Mutating a helical minibinder against a pyridoxamine 5'-phosphate oxidase family protein

The starting design was a 74-residue, three-helix minibinder against a pyridoxamine 5'-phosphate oxidase family protein from Rhizobiaceae. All structures and binding effects here were computed, and none was measured in an experiment.

Target sequence: MRLREMLPSECSILISEQRVARLGCCRDNQPYVVPIYYIRAEGQIFSFSMPGRKIEFMRSNPLVCVEIEHSTDQHRWKCVIIEGRYREFHEGTEKKHAWGILNVYNDWWEPGALNWGADEKPPGYLPIFFAISMDKVTGREALAS

Starting binder: NNDFEYYAFLRLFGRVYIPIEGKDPSKEELEKVIDEAGEKVLEELKKKGINEEQLKSLDKAVKKLKALSPYLIH

A model of the two together, with the target as the first chain:
């Protein structure tokens, strides 16, 4: 097994190909790591969530890390680490944009006559949409000898 | 248009979060809550004259939310 440092272009490809990452956040020196669904777009990691512990942590401390990997077996794998910053979207236009990015199948229906529009508010909580900047990106690859 | 799909998703999402707030549901419990939310949204939409393509979009949103739900909690 041989380890090598991945080029920035190789890291970019892996980030674009994967959809699940491990998000690391921290509050008061307490680390917390959970999986997230994400899409890379516009030079960032886009994701969304229910309210919960990761959101509370990132609102308190926006400095996060994101681990993205692909493994064929114990001797052949790629791992990218992203250091970045959490940014939550608050405006409706930004949320709709983030939803569009996260919904990879963008044309589920053709427009109908129904105007189920912006003047009707949905019940309950809204999703929390956010992005993570890619401030520092490093990657390593294990190759079979 | 994309506005319907977005607002249907928001209604579905809100109806899922309320019953699970402050809880740690199993995968099966979460999927049941999602199905129940989908039925309630469908009932609301039928009163407004939903078309067949919008019904398909709601069904896809329910399935996608089930698949993504492990990544949305906690």
């Amino acid at each position: 097994m041989r380890l090598r440092e991945m080029l920035p272009s190789e890291c970019s490809i892996l980030i674009s190909e994967q959809r699940v990452a491990r998000l690391g956040c921290c509050r008061d020196n307490q680390p917390y790591v959970v999986p997230i669904y994400y899409i890379r777009a516009e030079g960032q990691i886009f994701s969304f969530s229910m309210p919960g512990r990761k959101i509370e942590f990132m609102r308190s401390n926006p400095l996060v890390c994101v681990e993205i990997e692909h493994s064929t077996d114990q001797h052949r794998w790629k791992c990218v680490i992203i250091e970045g910053r959490y940014r939550e979207f608050h405006e409706g236009t930004e949320k709709k944009h983030a939803w569009g990015i996260l919904n990879v199948y963008n044309d589920w229906w053709e427009p109908g006559a129904l105007n189920w529009g912006a003047d009707e508010k949905p019940p309950g909580y809204l999703p929390i949409f956010f992005a993570i900047s890619m401030d520092k990106v490093t990657g390593r690859e294990a190759l079979a000898s | 248009n994309n506005d319907f799909e977005y607002y249907a998703f928001l209604r579905l999402f809100g109806r899922v979060y309320i019953p699970i707030e402050g809880k740690d549901p199993s995968k099966e419990e979460l999927e049941k809550v999602i199905d129940e939310a989908g039925e309630k949204v469908l009932e609301e939409l039928k009163k407004k004259g939903i078309n067949e393509e919008q019904l398909k979009s709601l069904d896809k949103a329910v399935k996608k939310l089930k698949a993504l739900s492990p990544y949305l909690i906690h």

The binder's first helix lay across the target's Trp99, Trp109, Trp116 and the loop from Pro122 to Pro127. Its third helix reached the strands carrying target Tyr37 and Phe48, and its C-terminal end made backbone hydrogen bonds around target Met50 and Lys54. Each variant put mutations into the current lead, initially this design, and they were kept only if predicted binding improved.

1. Swapped into the starting design, F4P/A8Y/Y71H impaired predicted binding. No reliable binding mode emerged. Binder Phe4 and Ala8 had both touched target Trp116, while binder Tyr71 had rested on target Val20, Pro35, Ile36 and Tyr37. Proline can disturb a helix, tyrosine needs far more room than alanine, and histidine is more polar than tyrosine, so any of them could have contributed.

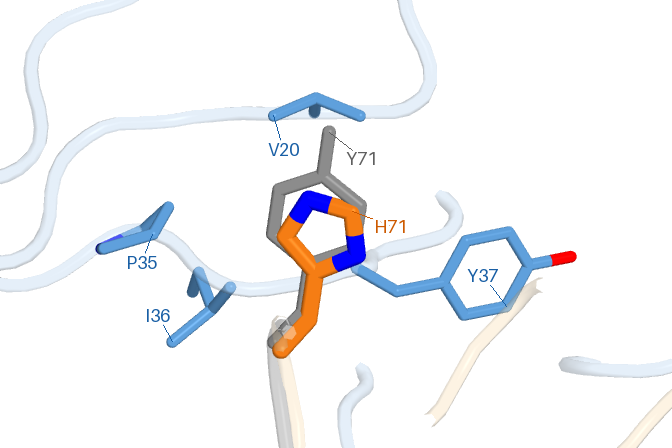
Y71H beside target Val20, Pro35, Ile36 and Tyr37, with the old side chain gray, the new one orange and target residues blue. The close-ups each come from a single predicted structure, whose polar contacts are dashed; the description keeps to bonds found in a majority of the models.

2. After E5Q/G14S, the binder was predicted to hold on more tightly, and this became the current lead. Binder Gln5 stayed against target Trp99 and Trp109, trading a hydrogen bond to Asn103 for bonds to the backbone of Asn106 and Trp109. Unlike glutamate, glutamine can donate to backbone carbonyls. Binder Ser14 bonded to the target's Pro123 backbone and met Tyr125, both of which glycine had only grazed. Either mutation could explain the gain.

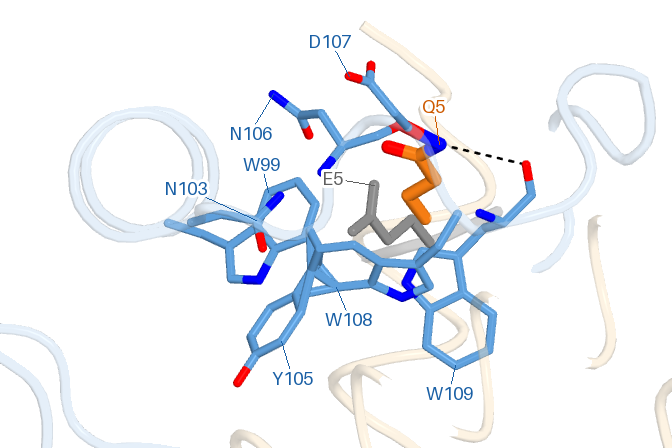
E5Q among target Trp99, Asn103, Asn106 and Trp109.

3. With L10Q/F13W/E53K, modelled binding rose sharply, and all three were carried forward. Binder Trp13 kept target Met50 and Pro127, left Phe48 and added Tyr125 and Leu126, suggesting that the broader ring suited this hydrophobic loop. Binder Gln10 retained target Pro122 and Leu126 but lost Pro127. Binder Lys53 only brushed target Glu110, although its positive charge may have helped there.

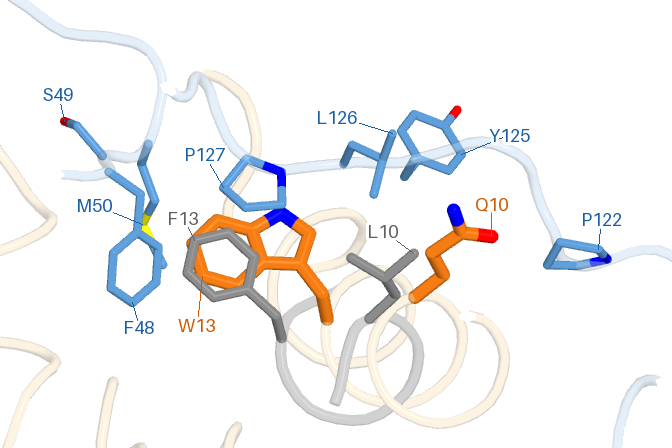
F13W and L10Q near target Phe48, Met50, Pro122, Tyr125, Leu126 and Pro127.

4. For N1S/D3G, expected binding was weaker than the current lead's. Binder residue 1 had hardly touched the target, but Asp3 had formed a salt bridge with target Lys96, which glycine could not replace. Losing that charge pair was the likelier cause.

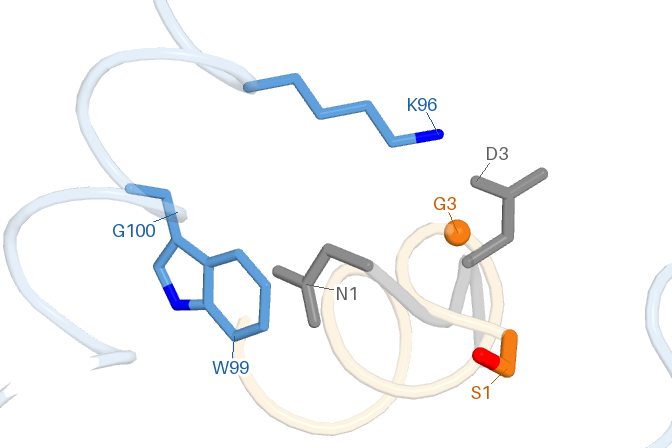
D3G and N1S near target Lys96, Trp99 and Gly100.

5. Introducing S57N/H74Y greatly impaired predicted binding. Binder Asn57 kept serine's hydrogen bond to the target's Glu110 backbone but lost contact with Trp109. Binder Tyr74 reached target Val34 while giving up histidine's backbone bonds to Tyr32 and Arg53, and binder Ile73 lost its bond to target Lys54. The larger ring may have pulled the C-terminus out of position.

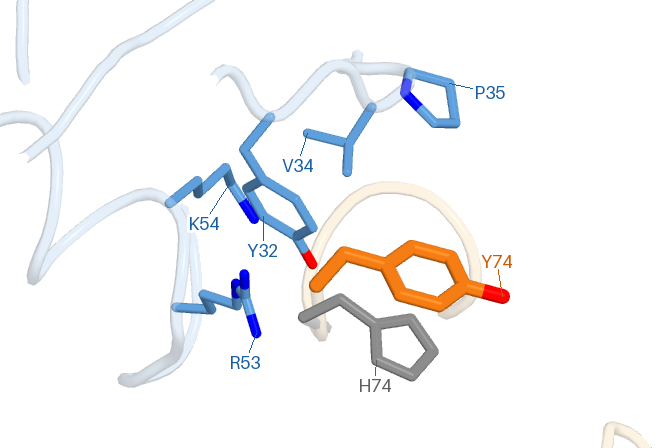
H74Y beside target Tyr32, Val34, Arg53 and Lys54.

6. After W13F/I18V, the modelled grip was looser than the current lead's. Binder Phe13 regained target Phe48 but let go of Tyr125, and binder residue 18 moved from target Tyr125 to Met50. Both smaller side chains thus left the same tyrosine, hinting that covering it mattered.

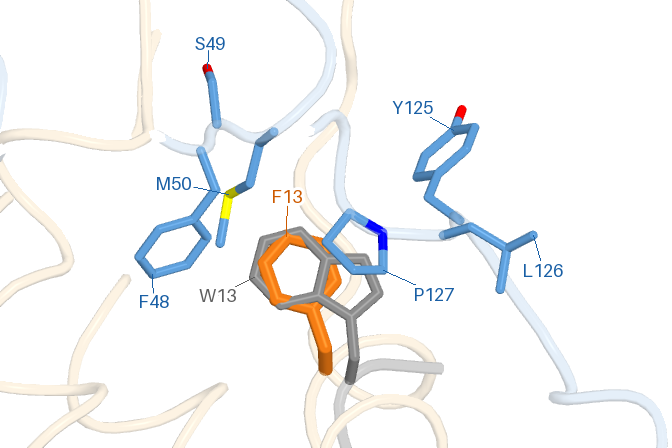
W13F among target Phe48, Met50, Tyr125, Leu126 and Pro127.

7. With S57A/L65M/L72V, computed binding dropped steeply. Lacking a hydroxyl, binder Ala57 lost the hydrogen bond to target Glu110, along with contact with Trp109. Binder Met65 no longer leaned on target Trp108 as leucine had. Binder Val72 still met target Phe48 but lost a backbone bond to Lys54. Several parts of the third helix's interface suffered together.

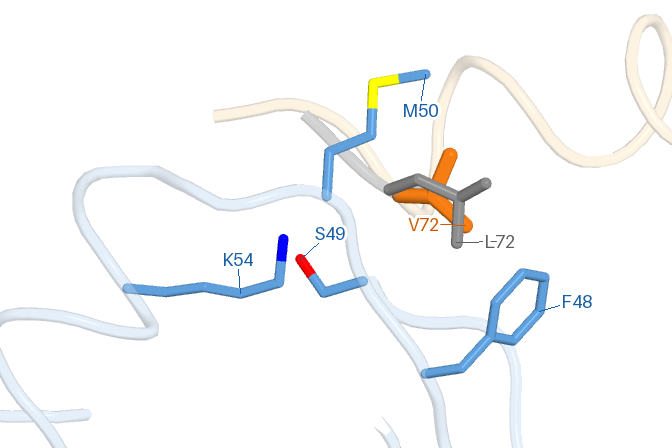
L72V beside target Phe48, Ser49, Met50 and Lys54.

8. For D3N/F9W/L72E, expected binding was far weaker than the current lead's. The model could not place the binder with confidence. Binder Asn3 lacked the charge that had paired with target Lys96, and Glu72 put a charge where leucine had met target Phe48. Tryptophan may also have crowded the site binder Phe9 had filled among target Trp99, Trp108, Trp109 and Pro127.

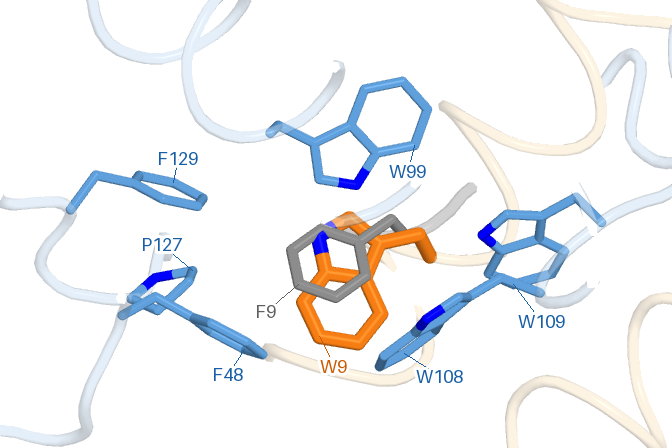
F9W, laid onto the earlier design's pose, among target Trp99, Trp108, Trp109 and Pro127.

9. Swapped into the current lead, D3G/F4L/L72V badly impaired predicted binding. Binder Gly3 again lost the salt bridge to target Lys96. Binder Leu4 kept target Asn115 but not Gly117 or Ala118, which phenylalanine had covered. Binder Val72 again stayed on target Phe48 without the Lys54 bond. The individual costs could not be separated.

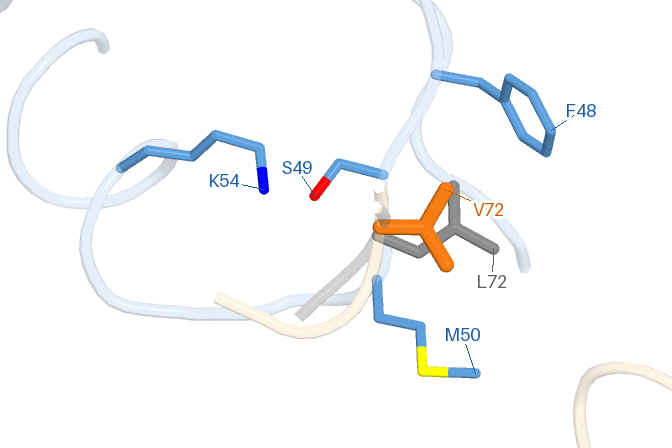
L72V near target Phe48, Ser49, Met50 and Lys54.

10. After R11H/V16Q/L72N, the binder was predicted to hold on much more loosely. Its placement was too uncertain to read new contacts. Binder Arg11 had touched target Trp116 and Pro123 and paired with Glu120, whereas binder Val16 had only skimmed target Met50. Polar asparagine at binder position 72 was plausibly a poor partner for target Phe48.

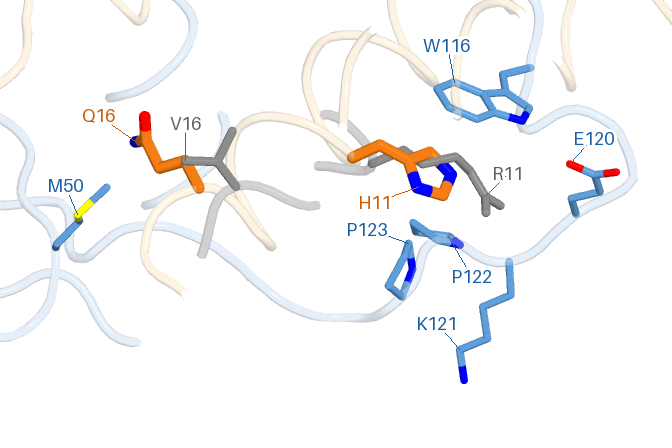
R11H and V16Q, laid onto the earlier design's pose, near target Met50, Trp116, Glu120 and Pro123.

11. With F9K/K53N, modelled binding fell sharply. No dependable complex was predicted. Binder Lys53 had been peripheral, while Phe9 had nestled among the target's tryptophans and Pro127. Replacing that ring with a charged, flexible chain, which is costly to bury, was the more likely problem.

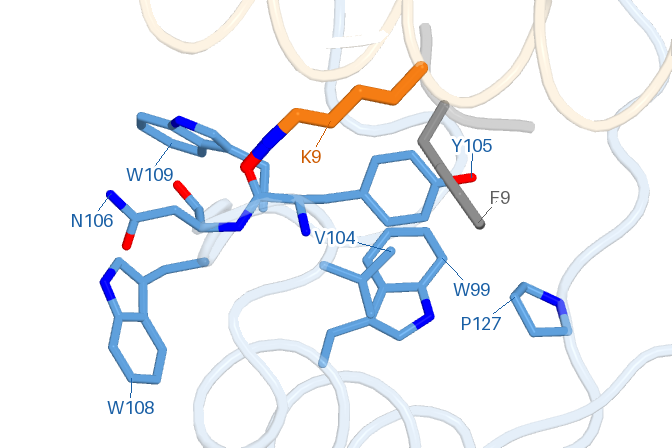
F9K among target Trp99, Trp108, Trp109 and Pro127.

12. For L72V/I73T, expected binding was much weaker than the current lead's. Binder Thr73 kept isoleucine's backbone bond to target Lys54, while binder Val72 lost its own but still touched target Phe48. Shorter, beta-branched valine may have fitted less well at the helix end, but these modest contact changes did not explain so large a drop.

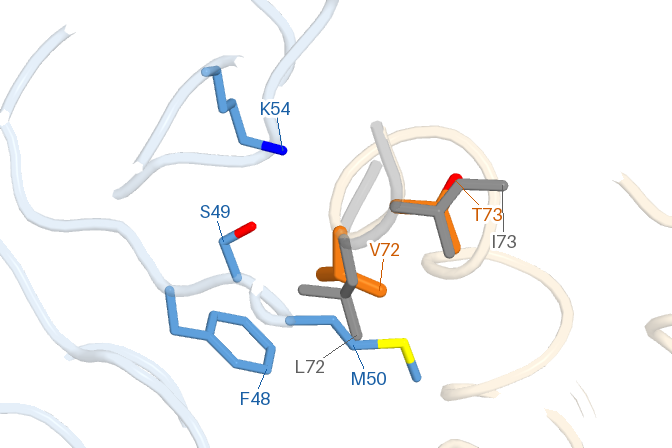
L72V and I73T beside target Phe48, Ser49, Met50 and Lys54.

13. Introducing S14E/S57E strongly impaired predicted binding. Binder Glu14 kept target Pro123 but lost Tyr125. Binder Glu57 shifted to target Trp108, abandoning Trp109 and the backbone bond to Glu110. Both sites may have suited a small hydroxyl better than a long acid, particularly near the target's acidic Asp107 and Glu110.

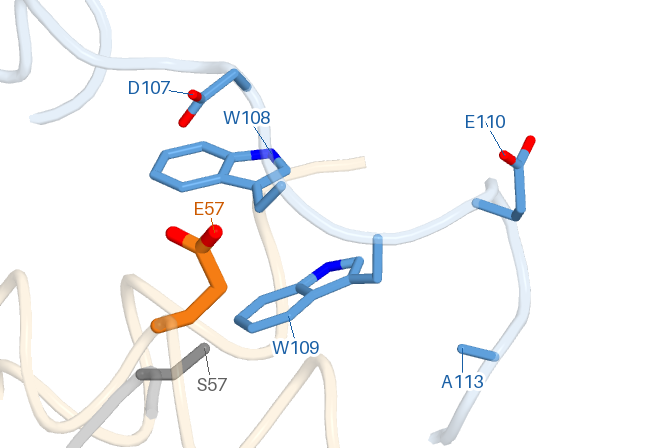
S57E near target Asp107, Trp108, Trp109 and Glu110.

14. After N1V/A8I, the predicted hold was far looser than the current lead's. Binder Val1 gained contacts with target Lys96, Trp99 and Gly100. However, binder Ile8 made no lasting contact where alanine had fitted against target Trp109, Leu114 and Trp116. That space was probably too tight for a larger side chain.

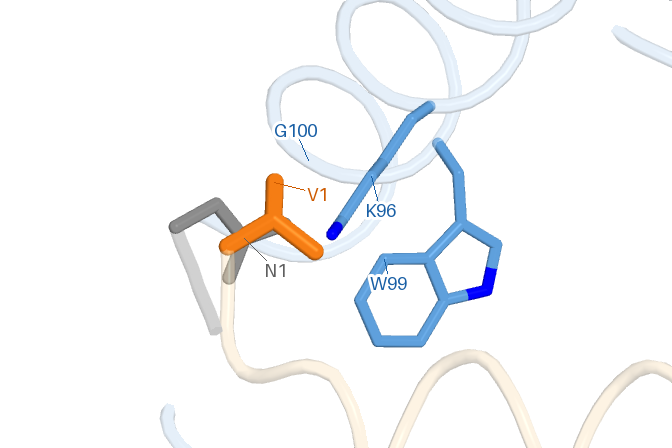
N1V beside target Lys96, Trp99 and Gly100.

15. With Q5R/L12A, computed binding dropped a long way. Binder Arg5 kept target Trp99 but lost Trp109, and binder Ala12 no longer reached Trp109 as leucine had. Uncovering that tryptophan from both positions was a plausible cause.

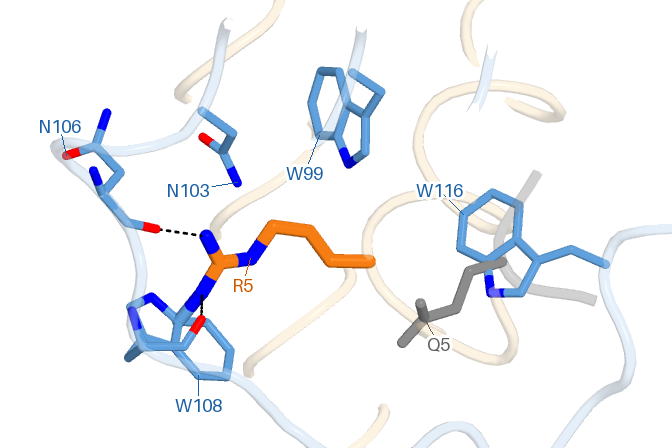
Q5R, with the old binder laid onto the new pose, near target Trp99, Asn103, Asn106 and Trp108.

16. For Y7L/R11N, expected binding was stronger, and this variant became the current lead. Binder Leu7 kept target Pro122 and exchanged Gly117 for Ala118. Binder Asn11 retained target Trp116 but gave up Pro123 and the Glu120 salt bridge. Elsewhere, binder Glu21 bonded to target Tyr125 and binder Pro25 met target Met50, while binder Ser57 left target Trp109. The smaller side chains may have let the helix settle differently.

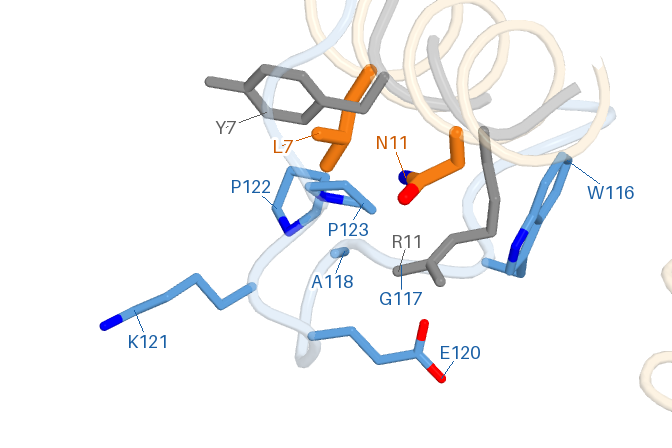
R11N and Y7L near target Trp116, Ala118, Glu120, Pro122 and Pro123.

17. Swapped into the new lead, Q10N/K53R/L72K severely impaired predicted binding. The binder found no convincing position. Its shorter Asn10 may have fallen short of target Pro122 and Leu126, and its residue 53 had been only at the fringe. The main suspect was binder Lys72, a charge where leucine had met target Phe48, close to the target's own Lys54.

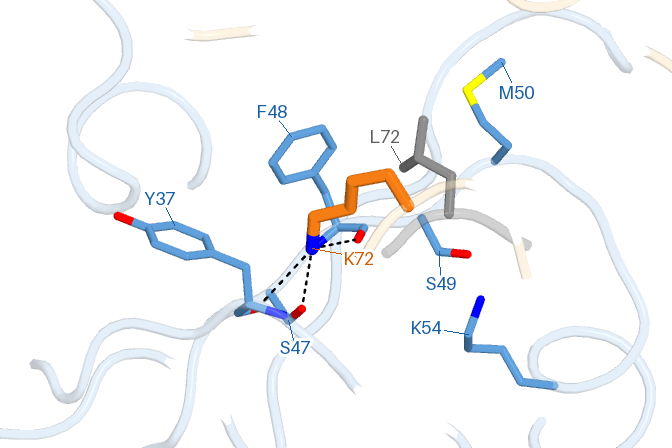
L72K among target Tyr37, Phe48, Met50 and Lys54.

18. After Y6Q/L68D, the binder was expected to hold on far more loosely. The modelled complex was unreliable. Binder Tyr6 had covered target Lys96, Trp99 and Leu126, and binder Leu68 had sat among target Tyr37, Phe48 and Trp108. Losing a ring at one site and burying an acid at the other could each have been costly.

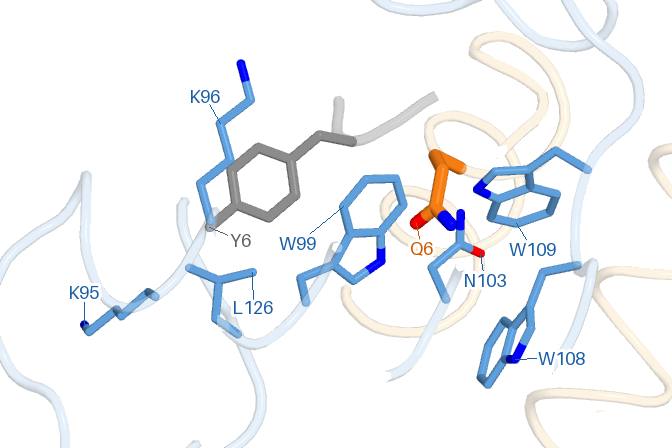
Y6Q, laid onto the earlier design's pose, near target Lys96, Trp99 and Leu126.

19. With Q5H/L68G, modelled binding fell steeply. Again no trustworthy arrangement emerged. Histidine may have fitted poorly where binder Gln5 had met target Trp99 and Trp109. Glycine removed the binder's Leu68 side chain from its aromatic pocket and may also have loosened the helix.

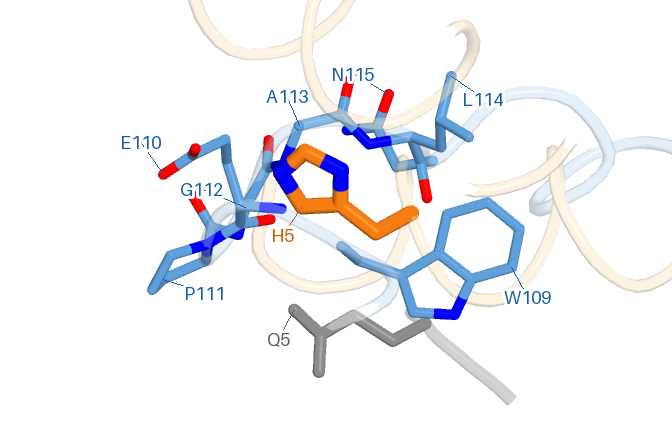
Q5H, laid onto the earlier design's pose, near target Trp109, Glu110, Leu114 and Asn115.

The best design was variant 16, carrying E5Q/Y7L/L10Q/R11N/F13W/G14S/E53K. It was predicted to bind far better than the start, with a confidently modelled interface.

Final binder: NNDFQYLAFQNLWSRVYIPIEGKDPSKEELEKVIDEAGEKVLEELKKKGINEKQLKSLDKAVKKLKALSPYLIH

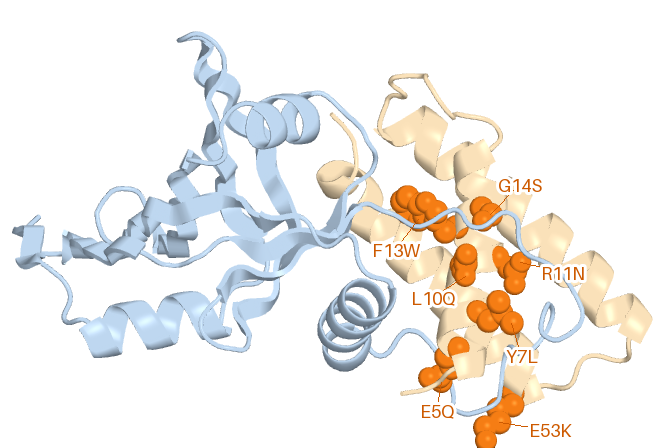
The final complex, with the target pale blue, the binder pale orange and side chains differing from the start as orange spheres.

Because mutations always came in groups, the preferences at single positions were inferences. On the binder's first helix, the predictions favored aromatic Phe4, Tyr6 and Phe9, a small Ala8 and neutral Gln5 along the target's tryptophan-rich surface, with Asp3 pairing with target Lys96. They favored a broad Trp13, a small Ser14 and Ile18 against the loop around target Tyr125. Binder Leu7 and Asn11 together did better than their longer predecessors, so the salt bridge to target Glu120 appeared dispensable.

On the third helix, the predictions favored Ser57, leucines at 65, 68 and 72, and Tyr71, the last four meeting the target's Trp108, Phe48 and Tyr37. They also favored keeping the binder's Ile73 and His74, with their backbone hydrogen bonds around target Lys54. Every variant that replaced binder Leu72 fared far worse, even with valine. The main things to avoid were charges at binder positions 9, 68 and 72, bulk at 8, acids at 14 and 57, and loss of the charge at 3.